# Substitutions in a minibinder against a bacterial DUF5666 protein

The binder covers a surface made of a short, proline-rich helix, the charged side chains beside it, and a neighbouring loop of mostly small residues. This surface belongs to a bacterial DUF5666 domain-containing protein, and the sequence used may be only one domain of it. The binder is a helical minibinder of 67 residues. All structures and all gains or losses in binding described here come from computation, and none has been checked by experiment.

Target sequence: MLRMSLALFLIATPAFAHHGWGGQEEAVTSLTGTVVQGVSMAGPHATMTIKVANDVWDLTLAPPPRAERAGLKEGLIPVGATVMVRGNRNLDHAKHEMKTIYIKHGAAEYHVYPDRE

Starting binder sequence: EPPPPPADLEIVARNPYYRPLYEEYLRLLRQGVSPATARRRIAARMRANGDYDDDSEEILRAIAALA

The two are predicted to dock like this:
């Protein structure tokens, strides 16, 4: 029991070896798409969804305080808008999910995680 | 550890996800639980919900600072 708990704790650093965001690729991916659901601040992270070709992508933007510091708010980027996003996609490519570091909407830029760019 | 920005405190106070966690943190402090233990208890609730990740510590700092 104790040895399993200690070994689990010591083994629980695959993210340490990659320093990635839990289950995300280390490489940055760029996507351009159309907003399906705008920025929501209701959960533990701000979120948005965009359509890229035939796929709907779930974007995690940041906890609301960081997202607001980057200039994001609900209603700011309308449904149907074209955006370019950068971030780290889920390692499981069947999941169209990204931890988003940057958003561009027209001339507006949102540097959600500037130190990861 | 630098203090959280004032805007973070306001957002935590009004956010429908974080406001209840902040209220629970305050309740634990009033019961005599240490700030460090109270912070760990809030983190454990986030983990139980599947909501804890690399960014959660900056929010927990904001909750502790708001109290």
């Amino acid at each position: 029991m104790l040895r399993m708990s200690l070994a689990l704790f010591l083994i629980a650093t695959p993210a340490f070896a990659h320093h990635g965001w839990g289950g995300q690729e280390e490489a940055v991916t760029s996507l351009t798409g159309t907003v399906v659901q705008g920025v929501s601040m209701a959960g533990p992270h701000a979120t948005m969804t965009i359509k890229v070709a035939n796929d709907v992508w779930d974007l995690t933007l940041a906890p609301p305080p960081r997202a607001e510091r980057a200039g994001l708010k609900e209603g700011l980027i309308p449904v149907g808008a074209t955006v370019m996003v950068r971030g780290n996609r889920n390692l499981d490519h069947a999941k169209h999910e990204m931890k988003t570091i940057y958003i561009k909407h027209g001339a507006a830029e949102y540097h959600v995680y500037p130190d990861r760019e | 550890e630098p203090p959280p920005p004032p805007a973070d405190l306001e957002i935590v106070a009004r956010n429908p996800y974080y406001r209840p966690l902040y209220e629970e943190y305050l309740r634990l402090l009033r019961q005599g639980v240490s700030p460090a233990t109270a912070r760990r208890r809030i983190a454990a609730r986030m983990r139980a919900n599947g909501d804890y990740d690399d960014d959660s510590e900056e929010i927990l700092r904001a909750i502790a600072a708001l109290a």

Each step makes one or more substitutions in the running best, initially the starting binder, and is compared with it. Substituted positions always belong to the binder.

## Step 1: I59L

I59, in helix 4 of the binder, packs against the target's P63 and P65. With leucine in its place, predicted affinity is lower, and the starting design remains the running best. L59 still touches P65 but no longer reaches P63. The two side chains are the same size and branch at different carbons, so the likely cause is a poorer fit to the proline rings in this setting.

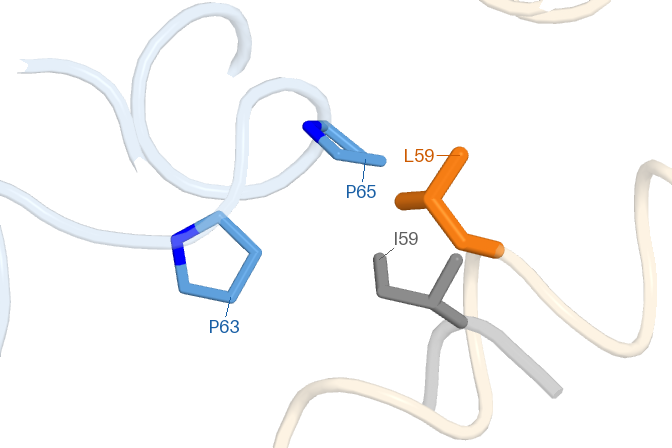
I59L beside target P63 and P65, with the old side chain gray, the new one orange and the target's residues blue. In every panel, a dashed line is a polar contact in that particular model; the discussion ignores those that don't recur across predictions.

## Step 2: D8V/E58A

D8, in helix 1, rests on target P65 and forms a salt bridge with R69, while E58, in helix 4, pairs with the target's R66 and R69. The modelled interface deteriorates sharply when both are replaced, and the pair is dropped. The variant cannot be placed on the target with confidence. Neither valine nor alanine offers a negative charge to the arginines, which plausibly explains the loss, though the share of each substitution is unknown.

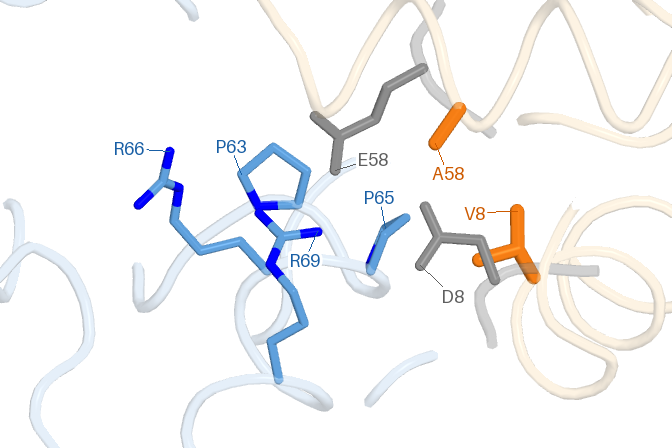
D8V/E58A with target P63, P65, R66 and R69.

## Step 3: I11L/N15Y

I11, in helix 1, lies against target P64, P65 and E68, and the loop residue N15 hydrogen-bonds to the backbone of target M41. Predicted affinity is essentially unchanged by the two substitutions, so the running best stays as it is.

The contacts nevertheless shift. L11 only grazes E68, while Y15 takes over the packing on P64 and P65 and hydrogen-bonds to E68. Binder D8 loses its hold on P65 and R69. The tyrosine may be making up for what is lost along helix 1.

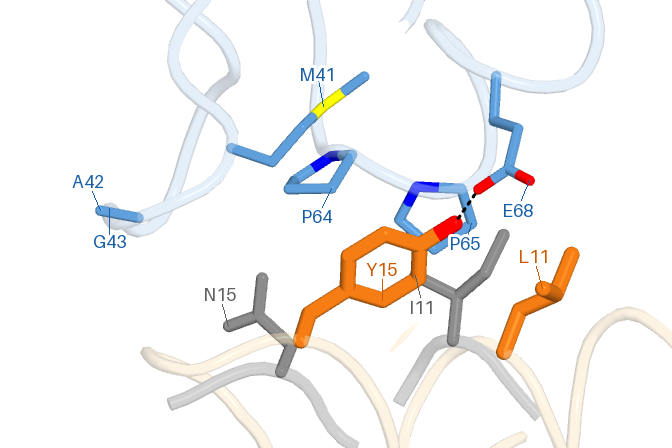
I11L/N15Y with target M41, A42, G43, P64, P65 and E68.

## Step 4: N15M/Y17L

Both positions lie in the loop after helix 1, where N15 bonds to the target's M41 backbone and Y17 lies over target G43 and P44. The combination is predicted to be very harmful and is not kept. No reliable bound structure emerges. Methionine lacks the amide of asparagine, and leucine lacks the flat ring that suits a glycine and proline surface, so either or both could be responsible.

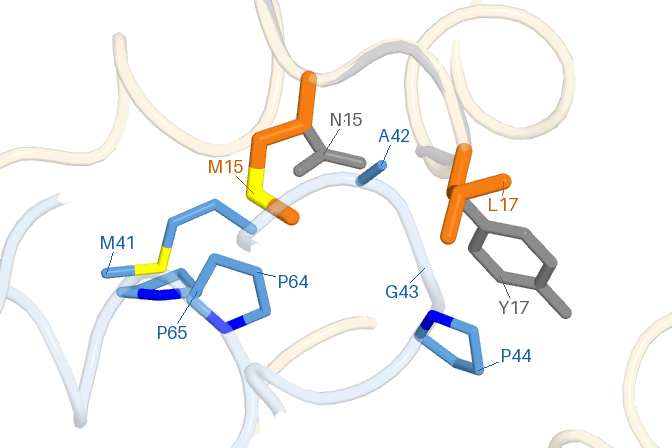
N15M/Y17L laid onto the earlier design's pose, with target M41, A42, G43, P44, P64 and P65.

## Step 5: I11L/Y18E

I11 covers target P64, P65 and E68. Y18, in helix 2, both packs on target P44 and hydrogen-bonds to its backbone. Predicted affinity is much lower for this variant, which is set aside. Its position on the target is uncertain. Glutamate removes the aromatic ring and brings a charge to a backbone carbonyl that it cannot normally donate a hydrogen bond to. That is a plausible cause, but I11L may contribute as well.

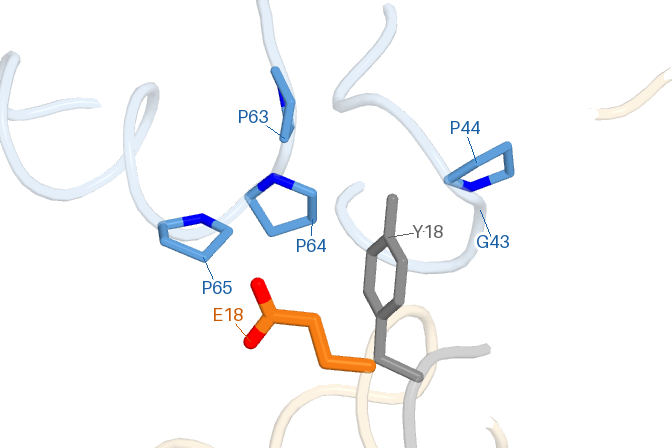
Y18E laid onto the earlier design's pose, with target G43, P44, P63, P64 and P65.

## Step 6: Y17K

Here the tyrosine over target G43 and P44 is changed on its own. The modelled interface deteriorates severely, and Y17 is retained. The lysine variant has no well-defined binding mode. Glycine leaves the target's backbone exposed, and a broad ring can lie across it and the adjacent proline, whereas a flexible, charged chain probably cannot. The same need for a ring would fit the result with leucine in step 4.

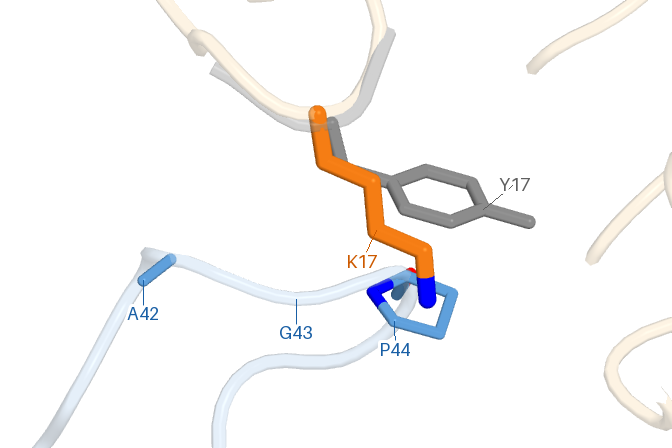
Y17K laid onto the earlier design's pose, with target A42, G43 and P44.

## Step 7: Y18H

Y18 holds target P44 through ring packing and a hydrogen bond to the backbone. Histidine here is predicted to be strongly harmful, leaving the running best unchanged. Again the binder has no dependable placement. Histidine is aromatic and can donate a hydrogen bond, but it is shorter and more polar than tyrosine. Together with step 5, this suggests that the site needs the full reach of the tyrosine ring and its hydroxyl.

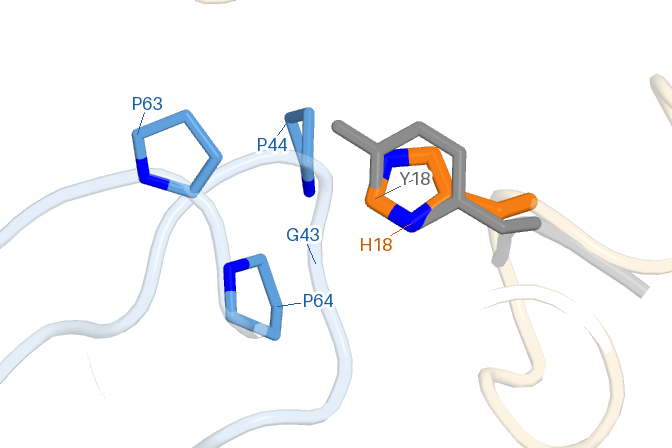
Y18H with target G43, P44, P63 and P64.

## Step 8: N15Q

The amide of N15 bonds to the backbone of target M41, and glutamine carries the same group on a chain one carbon longer. Predicted affinity is lower, so the substitution is discarded. Q15 packs against M41 and P64 without making the hydrogen bond. The added length may be awkward where the binder's loop runs close to the target's.

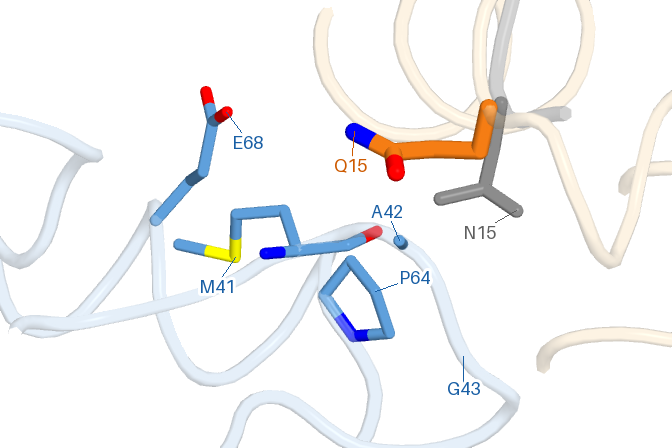
N15Q with target M41, A42, G43, P64 and E68.

## Step 9: E58F

E58 forms salt bridges with the target's R66 and R69. With phenylalanine at this position the modelled interface deteriorates, and the glutamate stays. F58 packs on P65, but the charge pairing is gone. The extra nonpolar contact apparently does not repay that loss, in keeping with step 2, where the same acid was among those removed.

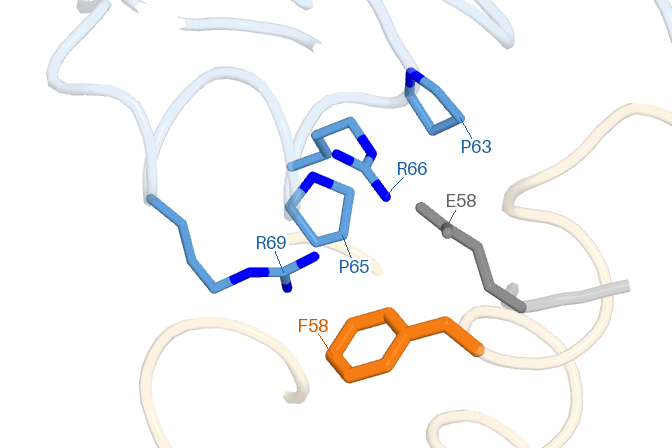
E58F with target P63, P65, R66 and R69.

## Step 10: D55H

D55, in helix 4, packs against target P63 and Y113, hydrogen-bonds to Y113 and forms a salt bridge with K99. Histidine brings a large drop in predicted affinity and is not carried forward. The prediction does not settle on a trustworthy complex. A small acid seems well matched to this spot, and a bulkier ring without the negative charge probably disturbs both the fit and the polar contacts.

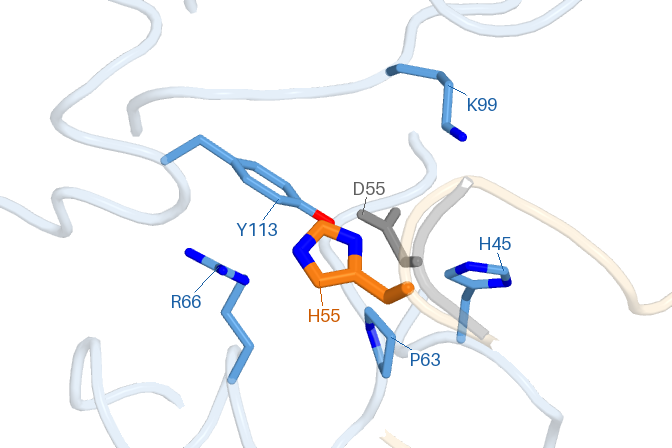
D55H laid onto the earlier design's pose, with target H45, P63, R66, K99 and Y113.

## Step 11: I11L/D53G

I11 sits on target P64, P65 and E68, and D53, in the loop before helix 4, hydrogen-bonds to target H45. The pair is predicted to be harmful, and the starting design is still the running best. The variant's placement is too uncertain for its contacts to be read. Glycine removes the group that bonds to H45 and may loosen the loop, but its effect cannot be separated from that of I11L.

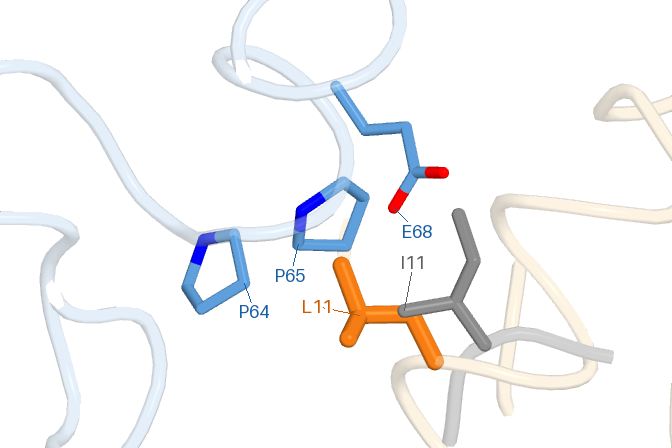
I11L with target P64, P65 and E68.

## Step 12: D51F

The loop residue D51 packs against target P44. Predicted affinity is lower with phenylalanine, so the aspartate is kept. F51 touches more of the target, reaching H45 and P63 as well as P44, and binder N15 gains a hydrogen bond to the backbone of target G43. These contacts do not explain the result, and they show that a larger footprint need not mean a better prediction.

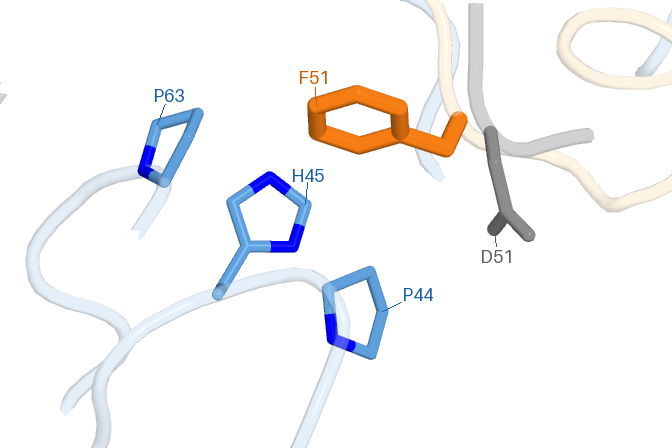
D51F with target P44, H45 and P63, the old binder laid onto the new pose.

## Step 13: D54E/A62I

D54, in the loop before helix 4, only brushes target G20, W21 and G22, and A62, within that helix, has no consistent contact with the target. The modelled interface improves, and this variant becomes the running best.

E54 forms a salt bridge with target R116, and I62 packs on P65. Elsewhere, binder N15 adds a hydrogen bond to the backbone of target G43, while binder E58 loses its salt bridge with R66. Each longer side chain appears to reach a partner of matching chemistry, an arginine for the acid and a proline for the hydrocarbon. Neither is tested alone, so the credit belongs to the pair.

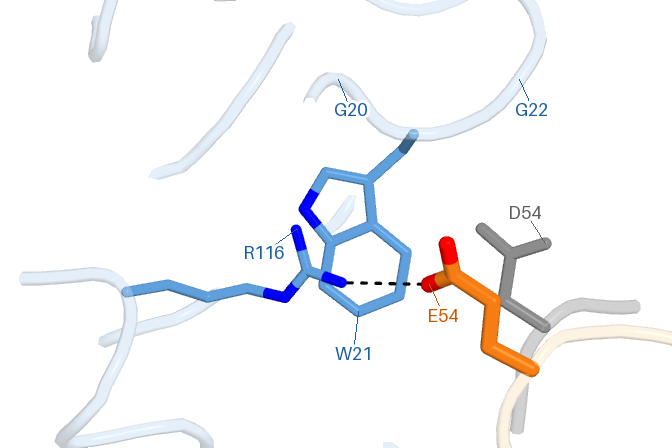
D54E with target G20, W21, G22 and R116.

## Step 14: N15S

In the running best, N15 hydrogen-bonds to the backbone of both M41 and G43 of the target. Serine is predicted to be helpful and is carried forward alongside D54E/A62I. S15 makes only a faint contact with M41, so the contacts do not account for the gain. A small residue may let the two loops settle together more easily, which would fit the result with glutamine. Size cannot be the whole story, since tyrosine is tolerated alongside I11L, where it finds other partners.

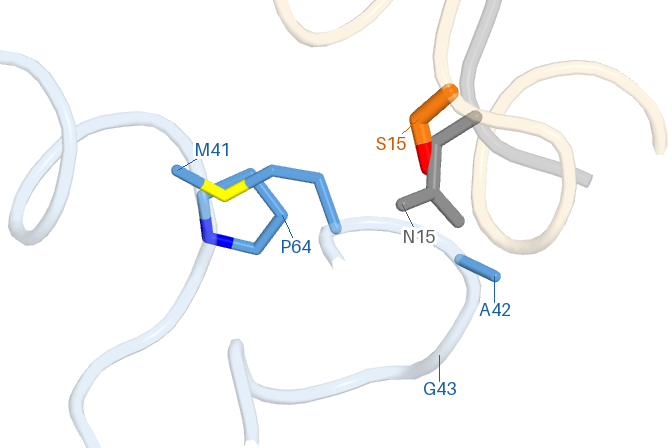
N15S with target M41, A42, G43 and P64.

## Step 15: D51V

D51 still rests against target P44. The modelled interface deteriorates with valine, and the running best is unchanged. V51 keeps the P44 contact and binder D55 gains a salt bridge with target R66, so the contacts again offer no explanation. Because valine and phenylalanine both fare worse, the aspartate may be valuable for shaping the binder's own loop or for its favorable contact with water.

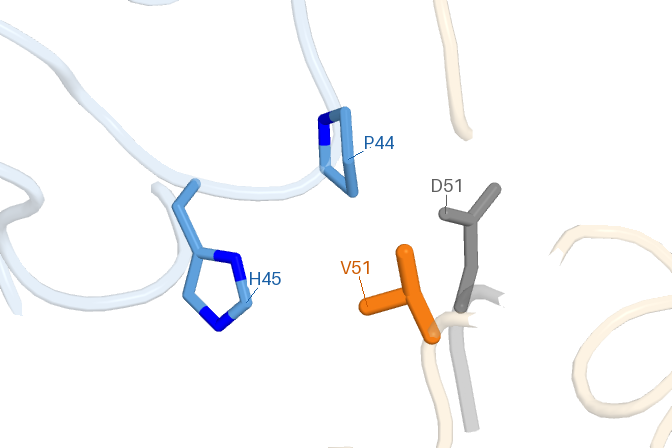
D51V with target P44 and H45, the old binder laid onto the new pose.

## Step 16: I59L

I59 packs on target P63 and P65, and the substitution from step 1 is now made in a binder carrying N15S/D54E/A62I. This time predicted affinity is higher, and L59 joins the running best. The leucine touches both prolines, whereas earlier it missed P63. The intervening substitutions, which include I62 one helical turn away, may position helix 4 so that leucine fits. The value of a conservative substitution can thus depend on the rest of the binder.

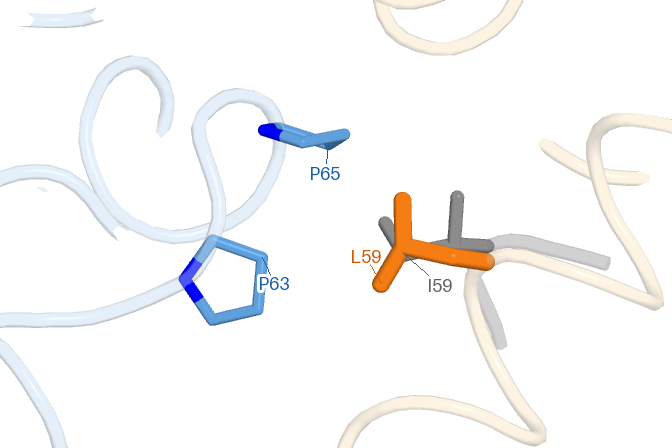
I59L with target P63 and P65.

## Step 17: V33F/D51V

V33 lies in a binder loop with no lasting target contact, and D51 packs on target P44. Predicted affinity is far lower with both replaced, and neither substitution is kept. F33 also stays clear of the target and V51 still touches P44, so the contacts leave the drop unexplained. D51V alone is unfavorable in step 15, and F33 might add strain within the binder, but its own effect is not isolated.

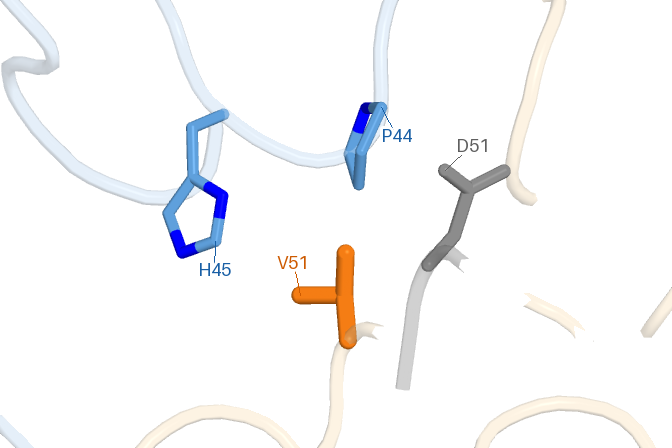
D51V with target P44 and H45.

## The resulting design

The best design overall is that of step 16, which differs from the start by N15S/D54E/I59L/A62I. Its predicted affinity is much higher than that of the starting binder, and its interface is modelled with confidence.

Final binder sequence: EPPPPPADLEIVARSPYYRPLYEEYLRLLRQGVSPATARRRIAARMRANGDYDEDSEELLRIIAALA

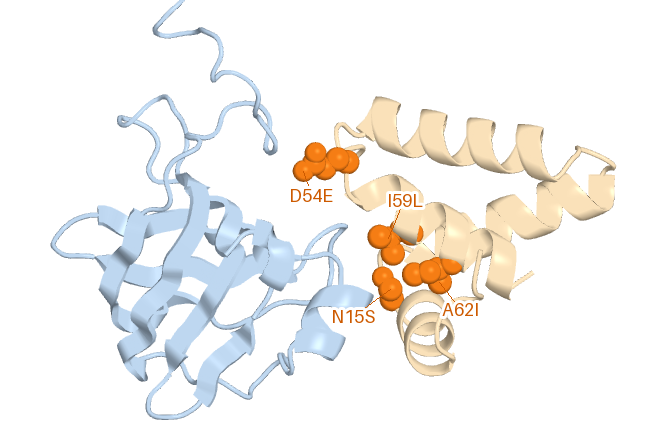
The whole final complex, with the target pale blue, the binder pale orange and the side chains that differ from the start as orange spheres.

## What the target wants from a binder

The predictions favor aromatic cover on the target's G43 and P44. Binder Y17 and Y18 supply it, with Y18 also bonding to the P44 backbone and the neighbouring P16 resting on target A42. Lysine at 17 or histidine at 18 is enough to cause a large predicted loss. At binder position 15, small serine is preferred to asparagine, despite giving up hydrogen bonds.

On the target's P63, P64 and P65, the models favor branched aliphatic side chains, provided by binder I11, L59 and I62. Exact shape matters, and leucine is preferred at 59 only once the other retained substitutions are present.

Around this nonpolar centre, the favored design matches the target's charged and polar groups. Binder D8 and E58 pair with target R69, E54 with R116, and R14 with E68, while binder D53 hydrogen-bonds to target H45 and D55 to Y113. The predictions argue against trading these acids for uncharged residues, most directly at 55 and 58, and against a hydrophobic residue in place of D51, even one that touches more of the target.